Swapping side chains on a minibinder for a Bacteroidota helix-turn-helix protein

The binder covers a largely helical surface of a helix-turn-helix domain-containing protein from Bacteroidota, where hydrophobic side chains lie among charged ones. All structures and binding effects described here are computed, and none is measured.

Target sequence: MEGTFKDFEMYHSNPIISKFLQLIDEHFRTERSVSFYAEKLNISANYLNIVCKKNLNSSASSLIQDRILLEAKRLLKVSEMSVKDIVYDLGFYDHASFSKFFKAQTGMTPSQFK

Starting binder, 86 residues: SGFFSSLLPSALSTLEELKEAVKELQELEEEGAEEEEIEKARKKVRRVRSKLGFALFVLKAFAKKGASKEDAKKLAQAKEEDINLP

At the start, Phe54, Phe57, Val58, Ala61 and Phe62 on the binder's second helix gather around target Leu21. Each mutant is built on, and compared with, the best design so far, which I call the working design.

1. Glutamine in place of Ala61 is predicted to be damaging. The alanine rests against target Leu21, and the mutant has no reliable pose. A longer, polar side chain probably fits poorly against that leucine.

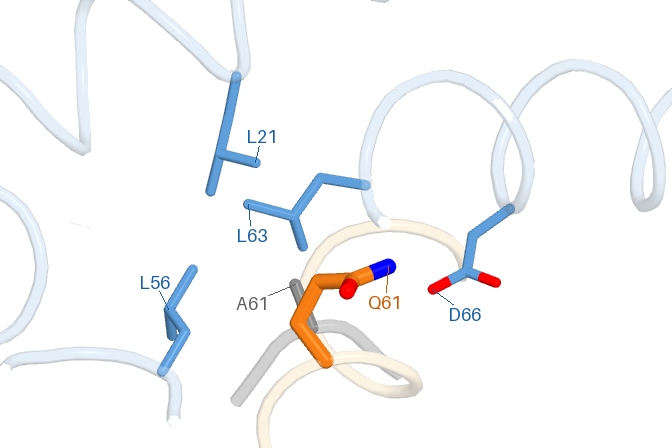
Glutamine in place of Ala61 near target Leu21, Leu56, Leu63 and Asp66, with the old side chain gray, the new one orange and target residues blue. Throughout, dashed lines are the polar contacts of just the one model drawn; the description keeps to bonds found in a majority of the models.

2. Histidine in place of both Phe54 and Phe57, with asparagine in place of Phe62, is predicted to be very damaging. These rings cover target Leu21 and, between them, neighbors including Ile24, Leu56 and Leu63. No dependable pose remains, plausibly because so much hydrophobic surface turns polar, though no single swap can be blamed.

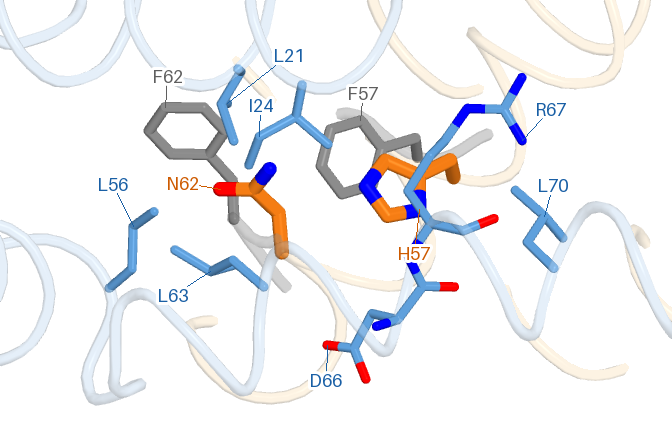
Histidine in place of Phe57 and asparagine in place of Phe62, laid onto the earlier pose near target Leu21, Ile24, Leu56 and Leu63.

3. With tryptophan in place of Phe54, the prediction is heavy damage. The phenylalanine lies against target Leu21, Gln22 and Asp25, whereas the mutant cannot be placed with confidence. The broader, rigid ring may not fit there.

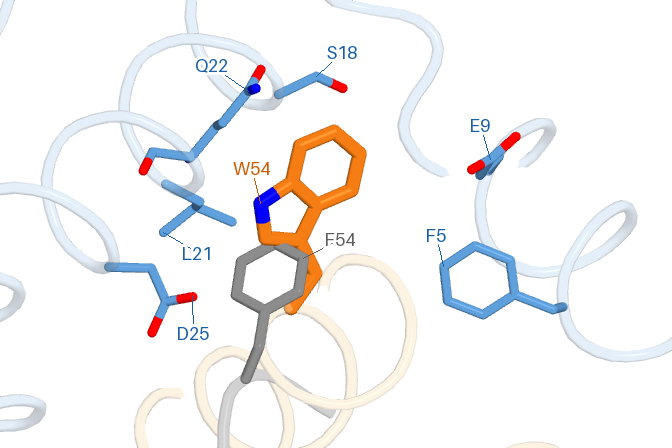
Tryptophan in place of Phe54, with target Leu21, Gln22 and Asp25.

4. Arginine in place of Phe54 is predicted to be strongly advantageous. Arg54 keeps the contact with target Asp25 but leaves Leu21 and Gln22, and the pose shifts. Binder Lys60 now forms a salt bridge with target Asp66, and binder Arg49 reaches target Val78. The gain may owe more to this repositioning than to arginine's own contact. This becomes the working design.

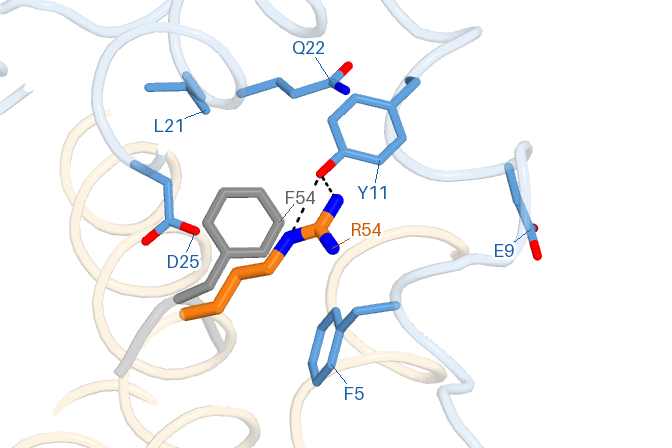
Arginine in place of Phe54, with target Leu21, Gln22 and Asp25.

5. Arginine in place of Lys60 is predicted to be tolerated, with little change. Either positive side chain on this second-helix site pairs with target Asp66. Binder Val58 gains contact with target Phe8, and binder Lys64 a backbone hydrogen bond with target Asn57, without net benefit. Lys60 stays for now.

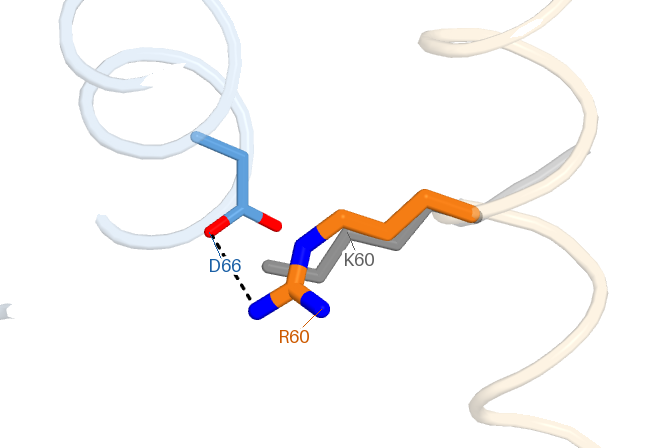
Arginine in place of Lys60, with target Asp66.

6. Leucine in place of Ile83, on the third helix, comes out as very damaging in the prediction. The isoleucine nestles against target Lys73, Arg74, Lys77 and Phe113, and the mutant lacks a trustworthy pose. Both residues are hydrophobic and equal in size, so the position of the branch probably matters.

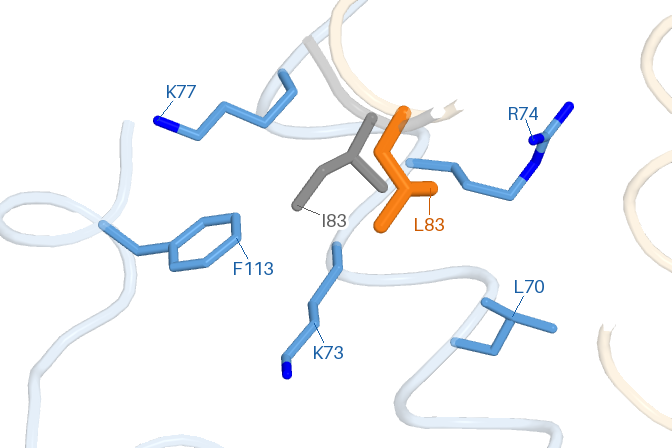
Leucine in place of Ile83, with target Lys73, Arg74, Lys77 and Phe113.

7. For glutamate in place of Lys69, the predicted damage is large. Neither side chain at this third-helix position touches the target consistently. Binder Ile83 loses target Phe113 while binder Arg54 picks up target Phe5, but these contacts don't explain so large an effect.

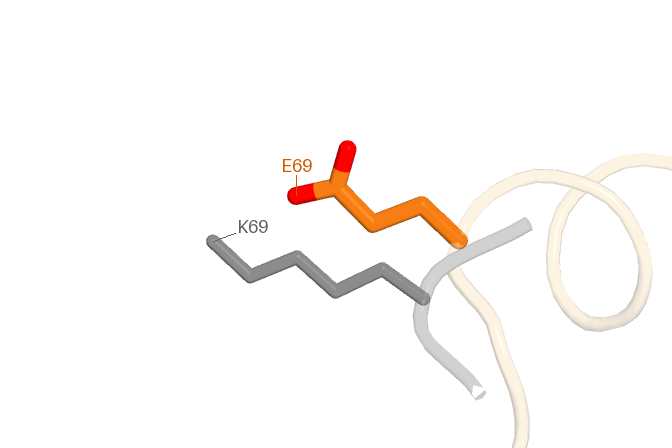
Glutamate in place of Lys69, with no target residue close enough to draw.

8. Tryptophan in place of Asn84 is predicted to be severely damaging. The asparagine, on the third helix, only grazes target Lys77, yet the mutant has no convincing pose. A light contact may not mean there is room for a bulky ring.

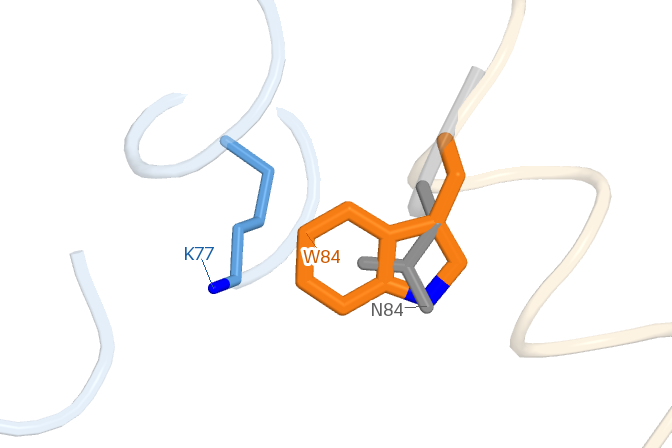
Tryptophan in place of Asn84, with target Lys77.

9. Putting serine in place of Asp82 is predicted to be damaging. The third-helix aspartate forms a salt bridge with target Arg74, while serine makes no lasting contact. Binder Arg49 also loses its backbone hydrogen bond with Arg74 and its contact with target Val78, although binder Arg54 gains target Phe5. Serine seems too short to offer Arg74 anything in exchange.

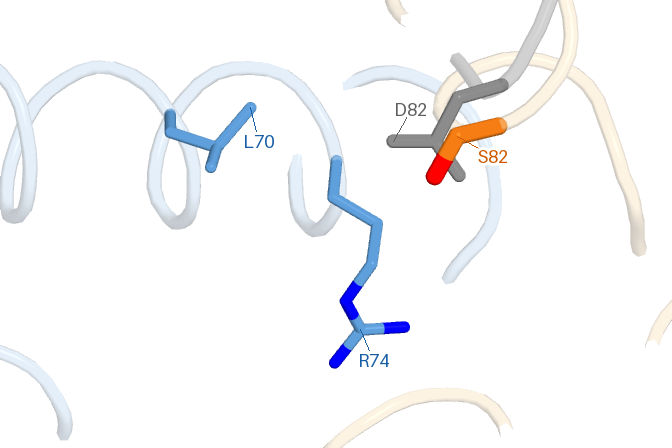
Serine in place of Asp82, with target Leu70 and Arg74.

10. Alanine in place of Leu28, phenylalanine in place of Arg54 and arginine in place of Lys60 are together predicted to be advantageous. Position 28, on the first helix, has no steady target contact either way. The restored Phe54 covers target Leu21 and Gln22 as well as Asp25, and Arg60 keeps the bridge to target Asp66, though binder Ile83 loses target Phe113.

The design thus has both the ring's packing and the salt bridge, so the earlier gain doesn't show that arginine is always preferable at 54. No swap can take sole credit, and all three enter the working design.

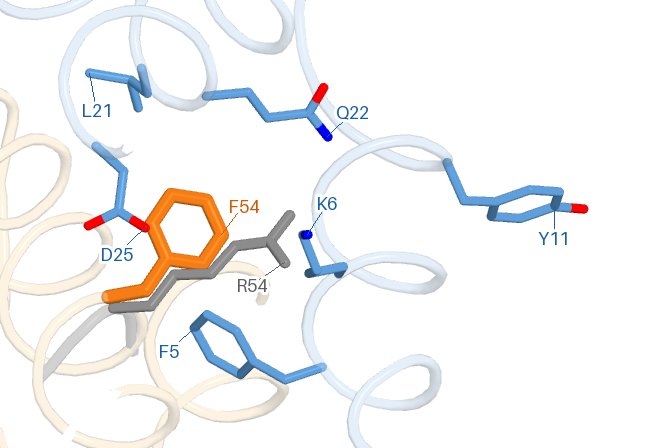
Phenylalanine in place of Arg54, with target Leu21, Gln22 and Asp25.

11. Heavy damage is predicted for proline in place of Asp82. The bridge to target Arg74 disappears with nothing replacing it. Binder Arg49 loses its hydrogen bond with Arg74 and its contact with target Val78, and binder Ile83 comes away from Arg74. Proline lacks a backbone NH and may also distort the helix.

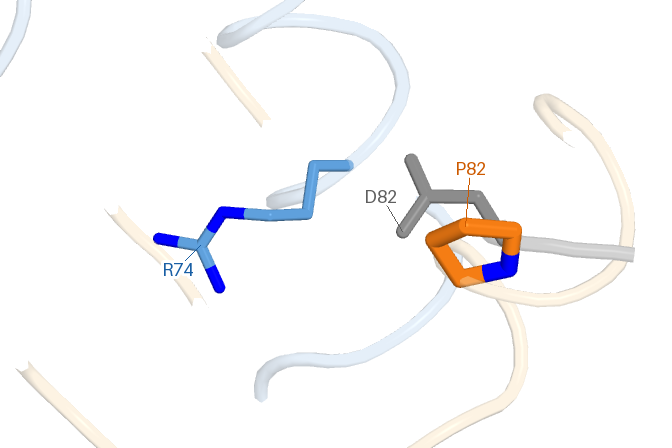
Proline in place of Asp82, with target Arg74.

12. Isoleucine in place of Phe62 is predicted to be very damaging. The ring spans target Ser13 and Leu56, while isoleucine reaches only Leu56. Hydrophobicity alone appears insufficient without the ring's reach.

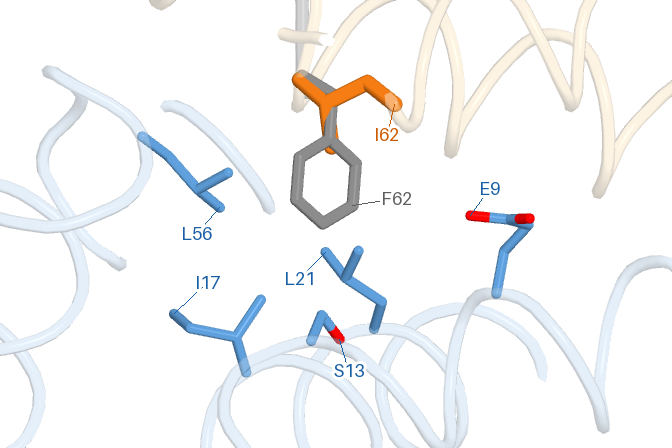
Isoleucine in place of Phe62, with target Ser13, Ile17, Leu21 and Leu56.

13. With leucine in place of Lys65, severe damage is predicted. This second-helix lysine donates a hydrogen bond to the backbone of target Lys54. Leucine's side chain cannot do that, which may be why the mutant finds no reliable pose.

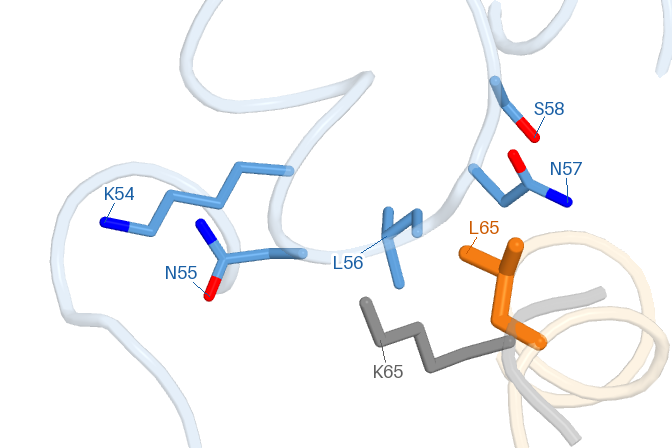
Leucine in place of Lys65, laid onto the earlier pose near target Lys54, Asn55 and Leu56.

14. Tyrosine in place of Asp82 is predicted to be advantageous. It trades the salt bridge for packing against target Leu70 and Arg74, and an aromatic ring suits both a leucine and arginine's long, flat-tipped side chain. Binder Arg49 loses the same contacts as with serine and proline, so the difference is probably that tyrosine supplies its own. Tyr82 joins the working design.

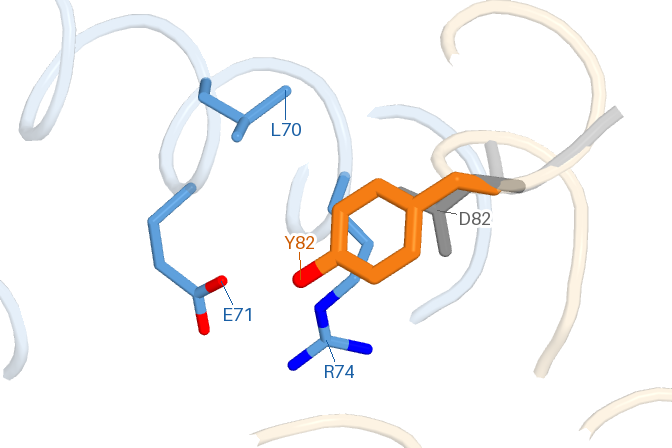
Tyrosine in place of Asp82, with target Leu70, Glu71 and Arg74.

15. Aspartate in place of Phe3, lysine in place of Phe54 and phenylalanine in place of Leu56 are jointly predicted to be damaging. On the first helix, Phe3 lies against target Glu9, whereas Asp3 only brushes target His12. Binder Lys54 keeps target Asp25 but gives up Lys6, Leu21 and Gln22. Binder position 56 skims target Leu70 either way.

Binder Leu7 also loses target Glu9, and binder Ile83 trades target Arg74 for Leu70. Lost packing is a plausible cause, but the swaps can't be separated.

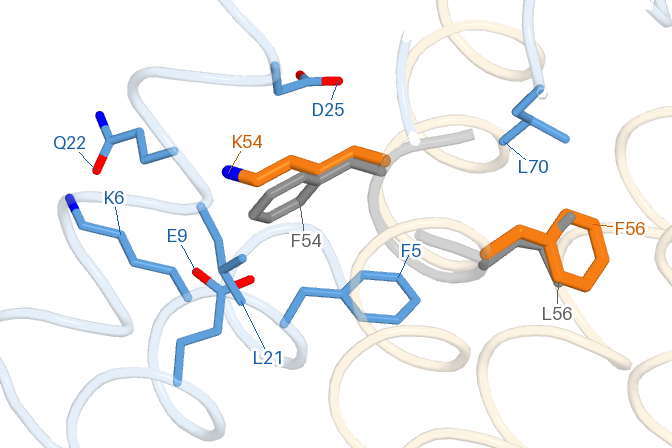
Lysine in place of Phe54 and phenylalanine in place of Leu56, with target Leu21, Gln22, Asp25 and Leu70.

16. Glutamine in place of Lys65 is predicted to be tolerated, leaving things about level. In the working design the lysine now lies against target Asn55. Glutamine keeps that contact and hydrogen bonds to the Asn55 backbone, while binder Phe54 loses target Lys6. Given the leucine result, polarity seems more important here than charge. Lys65 stays.

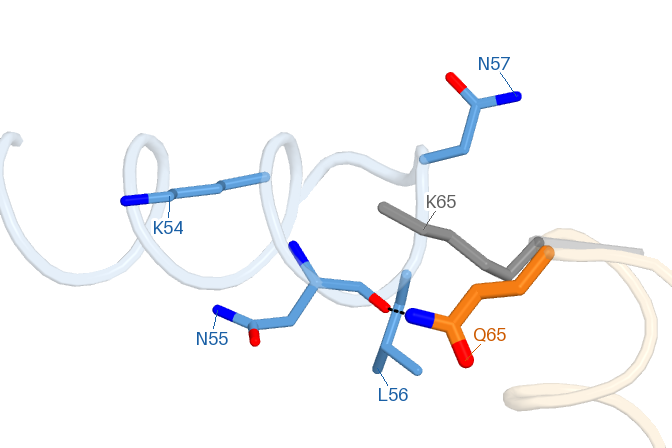
Glutamine in place of Lys65, with target Lys54, Asn55 and Leu56.

The best design overall is mutant 14, which has a confidently modelled interface and is predicted to be far better than the start. It carries alanine in place of Leu28, arginine in place of Lys60 and tyrosine in place of Asp82.

Final binder: SGFFSSLLPSALSTLEELKEAVKELQEAEEEGAEEEEIEKARKKVRRVRSKLGFALFVLRAFAKKGASKEDAKKLAQAKEEYINLP

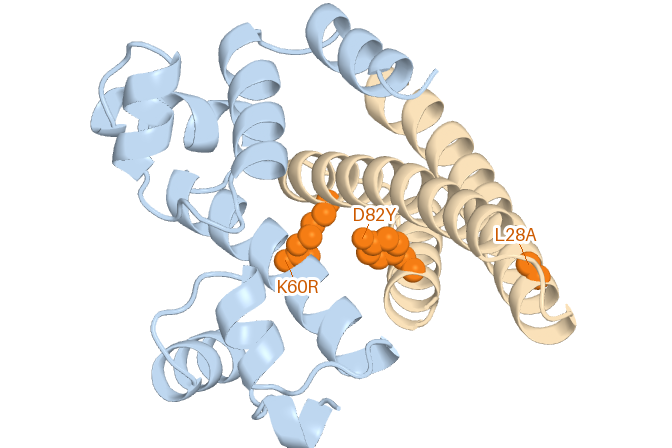
The whole final complex, with the target pale blue, the binder pale orange and side chains that differ from the start as orange spheres.

For this target, the predictions favor hydrophobic cover over Leu21 and its neighbors, supplied by binder Phe54, Phe57, Val58, a small Ala61 and an aromatic Phe62. Arginine can also serve at 54, where it comes with a shifted pose. Beside this patch, they favor lysine or arginine at binder position 60 for target Asp66, and a polar hydrogen-bond donor at 65 near target Asn55. On the third helix, they favor Tyr82 against target Leu70 and Arg74, with Ile83 against target Lys73, Arg74 and Lys77.

On the binder, they argue against making the hydrophobic cluster broadly polar, and against tryptophan at 54 or 84, glutamine at 61, isoleucine at 62, leucine at 65 or 83, glutamate at 69, and serine or proline at 82.